Substitutions in an antibody Fv directed at a Cetobacterium DUF3168 domain-containing protein

The target, a DUF3168 domain-containing protein from Cetobacterium, had the sequence: MIKEIAKLLNESELGYLASLGYSSEKSEGIFILDTNSQGVTNTSIEDSIQILVQVNDLVMDPYLKAKEISERIISILKEETGAYQVRSRYVGANSTLQIFSINFKIGGVR

The starting antibody Fv had the sequence: VH: QVQLQESGPGLVKPSETLSLTCTVSGFPMSNFYLSWIRQPPGKGLEWIGYIDSSENTDFHSPLKSRVTISVDTSKNQFSLKLSSVTAADTAVYYCAKAFEFKTPGGYRSSVVHYWGQGTLVTVSS VL: DIQMTQSPSSLSASVGDRVTITCRASENINGLVAWYQQKQGKAPKLLLYAGDFEKDGVPSRFSGSGSGTDYTLTISSLQPEDFATYFCQHHSNGRWTFGQGTKLEIK

Folding the sequences together gives this model.
């Protein structure tokens, strides 16, 4: 599930690499985490997924850049996937990095 | 969806200018990174240069003095001109669309996501 | 400019074999290697980039590894459609350089 989301985001050419797992709170990029998986029916599951958008853009306002990328990701999720309960929040800054979190649920098959 | 199609003369005389056009679609002309790459018959790939949506350019150093790359966003076309050609410039010429991105280390990078089908240009008298 | 030296220049293998192609950069490229596949008479296509990131539609039998100056493309179980020429490319800066290619032929 999260591997297909990463490929989708990279095909959308958002200006940063989308990768699986969280490598560092100091790294720029888009990081996709499978935070929970639970059964909804005998043949279906519900994954809780978090996407972290971490931006340090010294040419542009990194907060506005991170927000713009997050809004594009939300649009892609809603239009290209079965994602629901999509929520976005500004996490804050880590040094010069601006960080947004996108949390959502998506259905799958056991 | 992304489509790239090269066009231009297949035969160019020595010392003249090779001129190719790439017609593009399936991506916004406000955000692109476009490159020319060539391949002499039976040989490897050689990057020629790029142009991005801000019209920044850069070129392979040995070719730099002979190469012009430009874009016409109203026609969805980007162009290669290579002056003073010789037989060594005989190759299949590809236009290419790159994915440009910032790495976790903060460096800008790019790779070819989409290639045109290529067009053979022969330089012969 | 950064030079990419690819080896071997050709190799023969059978369906089901594990195949390894190597690429050496003239300086540290920090894992920023891409791999392309080119079938005869066709344009190249991207397989892997930034070391081991996969282009959409690339089979899982293709993998990349390496660091610093030395990088490897591995095909874990060769299929008939994998007979092609393979190129490495650095993308550590905007001035791309390709390896000279490895022709993979059926034994």
């Amino acid at each position: 599930m999260i591997k297909e989301i990463a490929k989708l985001l990279n095909e959308s050419e958002l200006g940063y690499l989308a990768s699986l797992g969280y490598s560092s709170e100091k790294s720029e990029g888009i990081f996709i985490l499978d935070t929970n998986s639970q059964g909804v029916t005998n043949t279906s599951i519900e994954d809780s997924i978090q996407i972290l958008v971490q931006v340090n853009d010294l040419v542009m306002d990194p907060y506005l850049k991170a927000k713009e990328i997050s809004e594009r990701i939300i649009s892609i999720l809603k239009e290209e996937t079965g994602a629901y309960q999509v929520r976005s929040r500004y996490v804050g800054a880590n040094s010069t990095l601006q960080i947004f979190s996108i949390n959502f649920k998506i259905g799958g098959v056991r | 969806q992304v489509q790239l199609q090269e066009s231009g003369p297949g035969l160019v005389k020595p010392s003249e200018t090779l001129s190719l056009t790439c017609t593009v679609s399936g991506f916004p002309m406000s955000n692109f990174y476009l490159s020319w790459i060539r391949q002499p018959p039976g040989k490897g790939l050689e990057w020629i240069g790029y142009i991005d949506s801000s019209e920044n350019t850069d070129f392979h150093s040995p070719l730099k003095s002979r190469v012009t790359i430009s874009v016409d966003t109203s026609k969805n076309q980007f162009s290669l001109k290579l002056s003073s050609v010789t037989a060594a410039d005989t190759a299949v010429y590809y236009c290419a669309k790159a994915f440009e991105f910032k790495t976790p280390g903060g460096y800008r990078s790019s790779v070819v996501h989409y290639w045109g089908q290529g067009t053979l240009v022969t330089v012969s008298s | 400019d950064i030079q990419m030296t690819q080896s071997p220049s050709s190799l023969s293998a059978s369906v089901g074999d594990r195949v390894t192609i190597t690429c050496r950069a003239s300086e540290n490229i920090n894992g920023l290697v891409a791999w392309y596949q080119q079938k005869q008479g066709k344009a190249p296509k991207l397989l892997l980039y930034a070391g081991d990131f996969e282009k959409d539609g690339v089979p899982s039998r293709f993998s990349g590894s390496g660091s610093g100056t030395d990088y490897t493309l591995t095909i874990s179980s060769l299929q008939p459609e994998d007979f092609a020429t393979y190129f490495c490319q650095h993308h550590s800066n905007g001035r791309w350089t390709f390896g000279q290619g490895t022709k993979l032929e059926i034994k």

Binder residues carry the prefix H: (heavy chain) or L: (light chain), target residues carry none, and numbering is sequential along each chain. All structures and outcomes were computed predictions rather than measurements.

The site comprised helical residues (Lys3, Lys7, Asn10, Glu11), loop residues (Glu13 to Leu17, Ser23, Ser27, Glu28, Asn56) and strand residues (Ala18, Ser19, Phe31). In the starting design, which served as the initial lead, CDR-H3 lay along Glu13 to Leu17 and reached Glu28. CDR-L2 formed salt bridges with Lys3, Lys7 and Glu11 and rested against Leu17 and Ser19.

The variant carrying H:histidine 113 to threonine, in CDR-H3, was predicted to bind about as well as the starting design. Like histidine, threonine hydrogen-bonded to Glu13 and packed against it, so a small hydroxyl side chain apparently sufficed for that role. Elsewhere, L:Glu54 lost its salt bridge to Lys3, while L:Asp56 no longer lay near the like charge of Glu4. The starting design was retained.

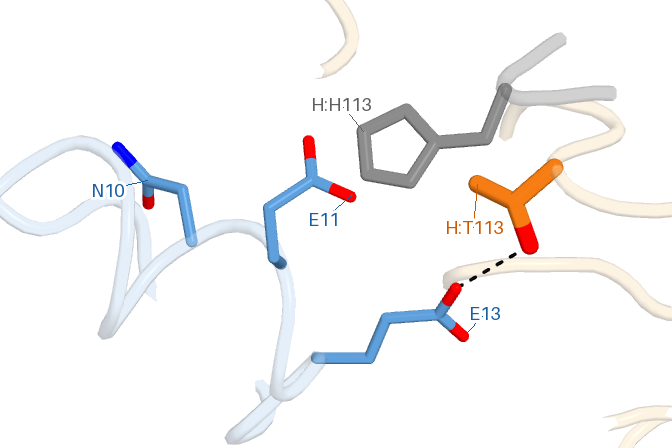
H:histidine 113 to threonine beside target Asn10, Glu11 and Glu13, with the old side chain in gray, the new in orange and target residues in blue. The close-ups each come from a single predicted structure, whose polar contacts are dashed; the discussion ignores those that don't recur across predictions.

For H:glutamate 100 to glutamine together with H:serine 109 to alanine, both in CDR-H3, the prediction was a gain in binding. Position 100 only grazed Gly15 before and after, and position 109 had no stable target contact in either form, so the contacts did not explain the gain. Removing a negative charge may have suited this glutamate-rich site, but neither substitution could be credited alone. Both were carried forward in the new lead.

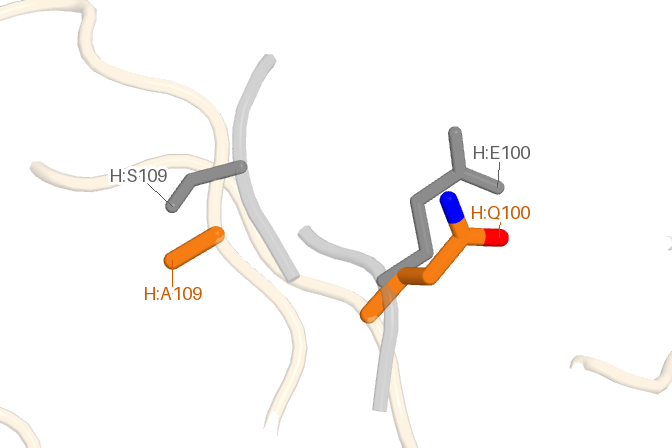
H:glutamate 100 to glutamine and H:serine 109 to alanine, with no target residue near enough to be drawn.

The substitution H:histidine 113 to phenylalanine was computed to be beneficial. In the current lead, histidine had packed against Glu13 alone, whereas phenylalanine covered both Asn10 and Glu13. L:Asp56 also packed against Glu11, without the earlier close approach of their charges. The larger, nonpolar ring probably lay well across the carbon portions of the two polar target side chains. This variant became the current lead.

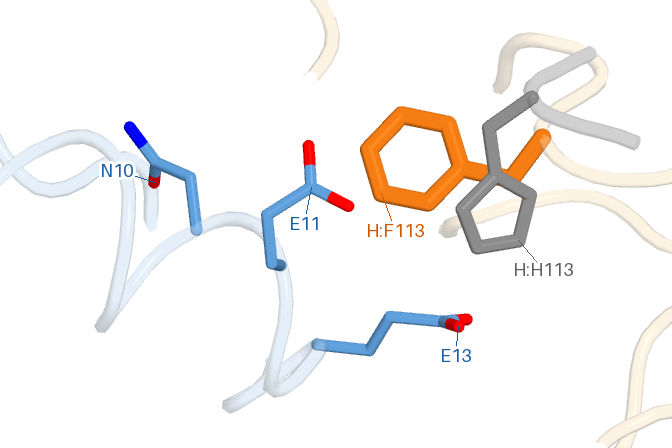
H:histidine 113 to phenylalanine, with target Asn10, Glu11 and Glu13.

Changing L:tyrosine 49 to histidine, in the framework next to CDR-L2, produced a large predicted regression from the current lead. Tyrosine had made only glancing contact with Asn10 and Leu17, yet the variant could not be placed on the target with confidence. Such light contacts did not account for the loss; the tyrosine may instead have supported the neighbouring binding loops. The substitution was discarded.

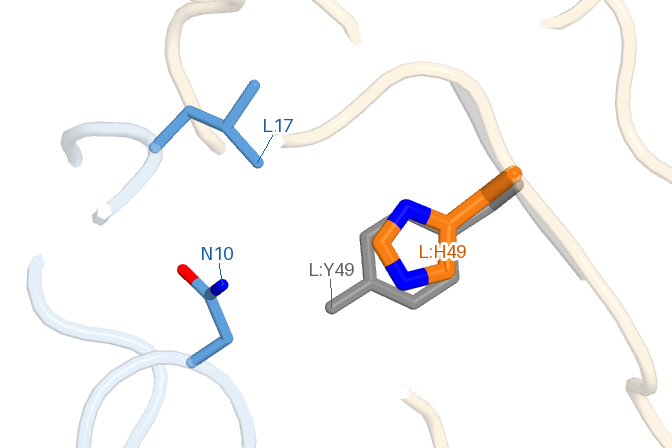
L:tyrosine 49 to histidine, overlaid on the lead's pose, with target Asn10 and Leu17.

Incorporating H:phenylalanine 99 to lysine in CDR-H3 and L:lysine 55 to alanine in CDR-L2 was expected to reduce affinity. H:Phe99 had packed against Glu13; the lysine kept that contact, added packing on Glu11 and hydrogen-bonded to the Glu11 backbone. L:Ala55, however, merely brushed Lys7, giving up the packing and salt bridge that L:Lys55 had made with Glu11. L:Asp56 lost its backbone hydrogen bond to Glu11 and lay near its charge, and H:Phe113 left Glu13. The new lysine seemingly did not replace the old one, although the two effects were not separated. Neither substitution was kept.

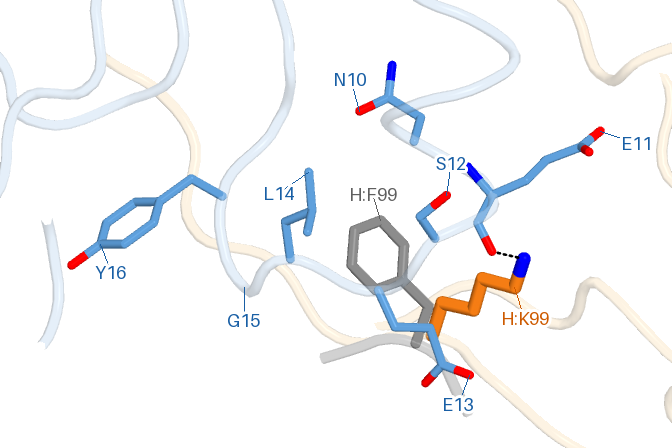
H:phenylalanine 99 to lysine, with target residues Asn10 to Tyr16.

Introduced into the current lead, L:tyrosine 49 to valine severely compromised predicted affinity. Valine still grazed Leu17 but no longer reached Asn10, and the larger changes lay in CDR-H3. H:Lys102 lost its backbone hydrogen bond with Leu17, H:Pro104 left Phe31 and H:Phe113 left Glu13. New contacts from H:Phe99 to Leu17 and from H:Lys102 to the Asn56 backbone did not compensate. Together with the histidine result, this suggested that the full tyrosine side chain helped to position CDR-H3, and it was retained.

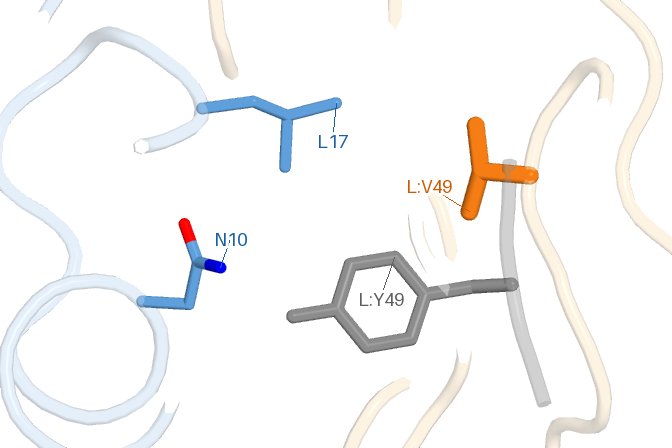
L:tyrosine 49 to valine, with target Asn10 and Leu17.

With H:phenylalanine 113 to leucine, the variant was a weaker binder in the prediction than the current lead. Leucine made no lasting target contact where phenylalanine had covered Asn10 and Glu13, and L:Asp56 exchanged its packing on Glu11 for a close approach of like charges. Hydrophobicity alone thus seemed insufficient, and the reach and flat face of the ring probably mattered. Phenylalanine was kept.

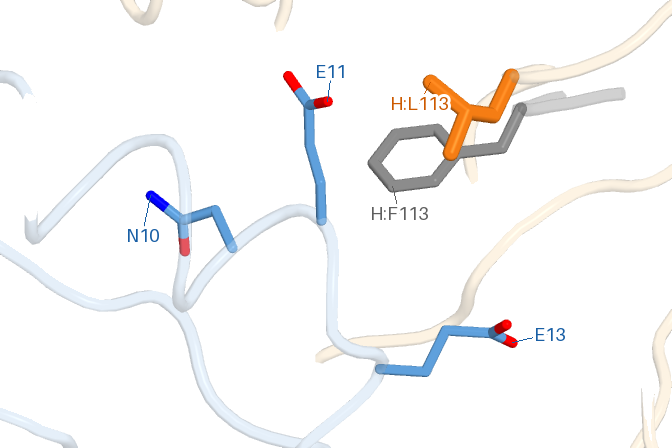
H:phenylalanine 113 to leucine, with target Asn10, Glu11 and Glu13.

The computed result of H:glutamine 100 to glutamate combined with H:phenylalanine 113 to histidine was a loss of binding. These reversions left H:Ala109 as the only difference from the start. Position 100 again only skimmed Gly15, while histidine packed against Glu13 but not Asn10. This agreed with the earlier advantage of phenylalanine but did not isolate the effect of position 100. The current lead stood.

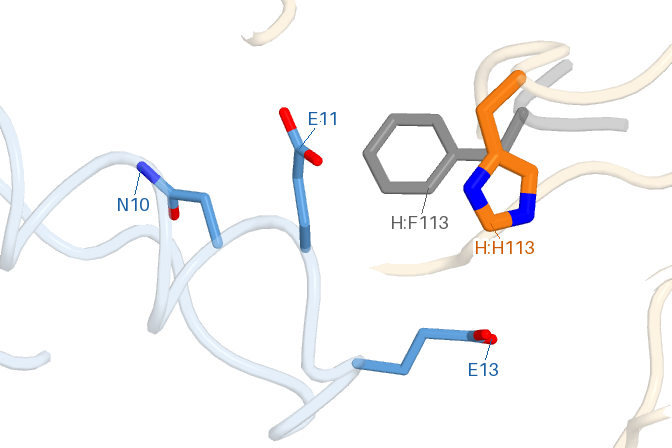
H:phenylalanine 113 to histidine, with target Asn10, Glu11 and Glu13.

The substitution L:lysine 55 to glutamine was predicted to be detrimental. The packing and salt bridge with Glu11 disappeared, and glutamine found no stable partner on the target. As in the variant containing L:Ala55, L:Asp56 lost its backbone hydrogen bond to Glu11 and lay close to its negative charge. A new hydrogen bond from L:Tyr49 to Asn10 and packing of L:Glu54 on Lys7 did not offset this. The positive charge probably both held Glu11 and made the adjacent aspartate tolerable, and the lysine stayed.

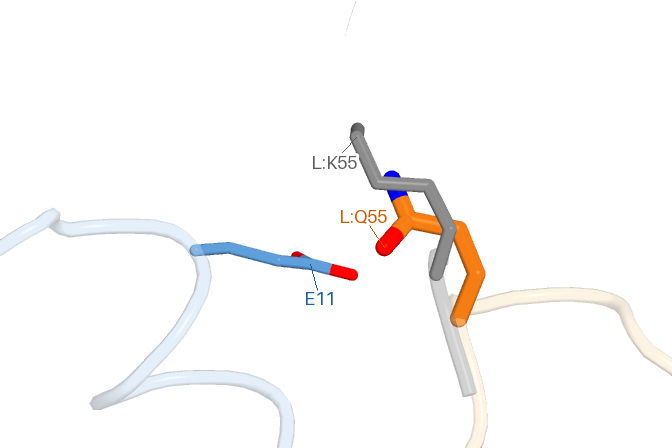
L:lysine 55 to glutamine, with target Glu11.

Pairing H:lysine 102 to asparagine in CDR-H3 with L:aspartate 56 to histidine in CDR-L2 gave a predicted regression from the current lead. Asparagine preserved the backbone hydrogen bonds with Gly15 and Leu17 and the packing on Tyr16 and Glu28, but the salt bridge to Glu28 became a hydrogen bond. L:His56 kept the contacts with Glu11 but lost packing on Lys7, which L:Glu54 took up. The missing charge pair was a plausible cause, though either substitution could have contributed. Both were set aside.

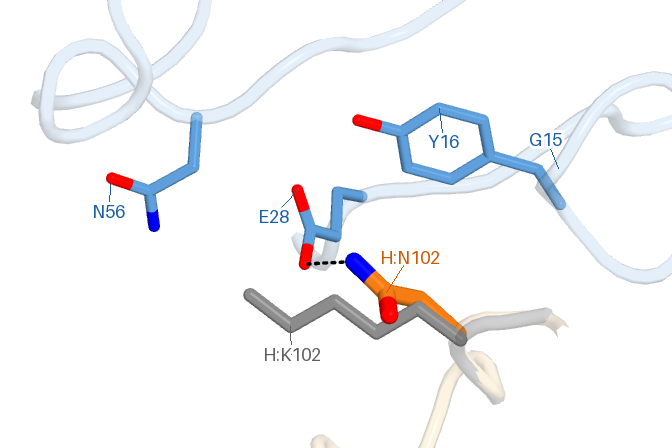
H:lysine 102 to asparagine, with target Gly15, Tyr16, Glu28 and Asn56.

Incorporating H:threonine 103 to isoleucine, in CDR-H3, was expected to lower affinity. Threonine had only a marginal contact with Glu28 and isoleucine had no persistent contact, a difference too small to explain the result. Lying between H:Lys102 and H:Pro104, the smaller, polar residue may have favoured the loop's bound shape. Threonine was retained.

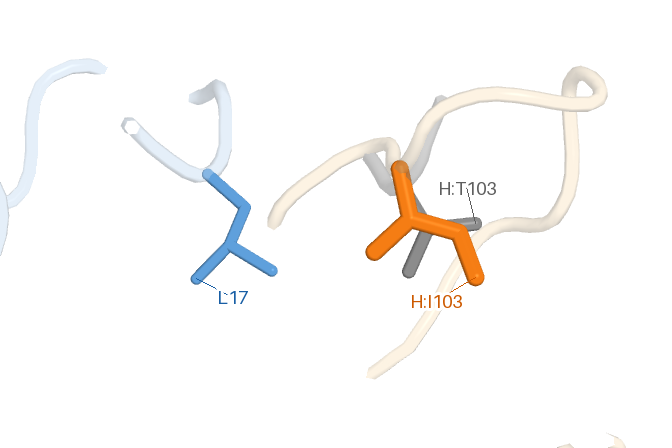
H:threonine 103 to isoleucine, with target Leu17.

Introduced together, H:lysine 102 to arginine and L:tyrosine 49 to arginine greatly weakened predicted binding. No reliable pose emerged, so it was unknown whether arginine could reproduce the contacts of H:Lys102 with Gly15, Tyr16, Leu17 and Glu28. Because both other replacements of L:Tyr49 had been very costly, that position could have accounted for the result, leaving H:Arg102 unresolved. The current lead was unchanged.

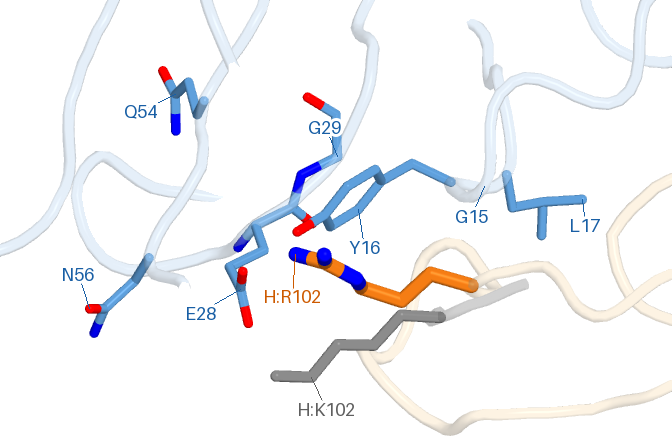
H:lysine 102 to arginine, overlaid on the lead's pose, with target residues including Gly15, Tyr16, Leu17 and Glu28.

The variant with H:lysine 97 to asparagine and H:phenylalanine 113 to tyrosine, both in CDR-H3, was modelled as a far weaker binder. Asparagine lost the lysine's salt bridge to Glu13, and tyrosine packed against Glu11 instead of Asn10 and Glu13. H:Phe99 also met Glu11, while L:Lys55 lost its salt bridge and packing there and L:Asp56 traded packing for a like-charge approach. The hold on both glutamates thus appeared disrupted, although the cost could not be divided between the substitutions. Neither was adopted.

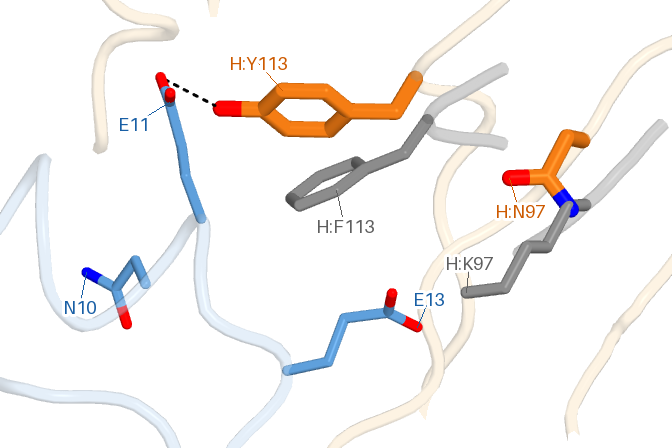
H:lysine 97 to asparagine and H:phenylalanine 113 to tyrosine, with target Asn10, Glu11 and Glu13.

For H:phenylalanine 101 to tyrosine with H:phenylalanine 113 to serine, both in CDR-H3, the prediction was a large loss of binding. H:Phe101 had packed against Tyr16 and Leu17, whereas tyrosine kept only Leu17. Serine, like leucine before it, made no sustained target contact, and L:Asp56 again lay near the charge of Glu11. Two aromatic contacts were therefore diminished at once, and the share due to the added hydroxyl at position 101 was unknown. Both phenylalanines were retained.

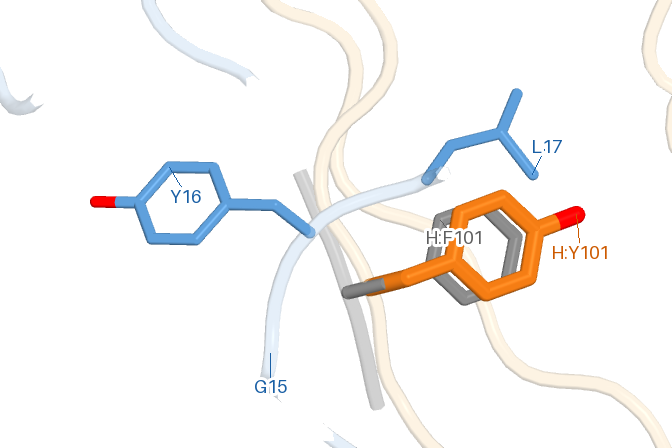
H:phenylalanine 101 to tyrosine, with target Gly15, Tyr16 and Leu17.

The best design overall combined H:glutamate 100 to glutamine, H:serine 109 to alanine and H:histidine 113 to phenylalanine. It was predicted to bind far better than the starting design, with moderate confidence in the modelled interface.

Its sequence was: VH: QVQLQESGPGLVKPSETLSLTCTVSGFPMSNFYLSWIRQPPGKGLEWIGYIDSSENTDFHSPLKSRVTISVDTSKNQFSLKLSSVTAADTAVYYCAKAFQFKTPGGYRASVVFYWGQGTLVTVSS VL: DIQMTQSPSSLSASVGDRVTITCRASENINGLVAWYQQKQGKAPKLLLYAGDFEKDGVPSRFSGSGSGTDYTLTISSLQPEDFATYFCQHHSNGRWTFGQGTKLEIK

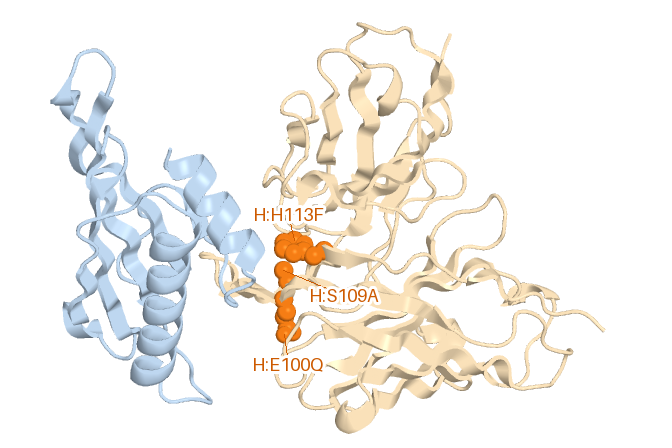
The whole final complex, with the target in pale blue, the binder in pale orange and side chains differing from the start as orange spheres.

Taken together, the predictions favoured a binder that met the target's glutamates with lysines: H:Lys97 at Glu13, H:Lys102 at Glu28 and L:Lys55 at Glu11, of which only the last was tested alone. L:Glu54 supplied the opposite charge for Lys3 and Lys7. Nonpolar rings carried much of the packing, with H:Phe113 across Asn10 and Glu13, H:Phe99 on Glu13, H:Phe101 on Tyr16 and Leu17, H:Pro104 on Leu17 and Phe31, and L:Phe53 on Leu17 and Ser19. Backbone hydrogen bonds tied H:Lys102 to Gly15 and Leu17. The predictions also favoured H:Gln100 and H:Ala109 as a pair. They argued against neutralising the interface lysines, exchanging H:Phe113 for a smaller or more polar residue, placing isoleucine at H:103 and, most consistently, replacing L:Tyr49, however light its direct contact with the target appeared.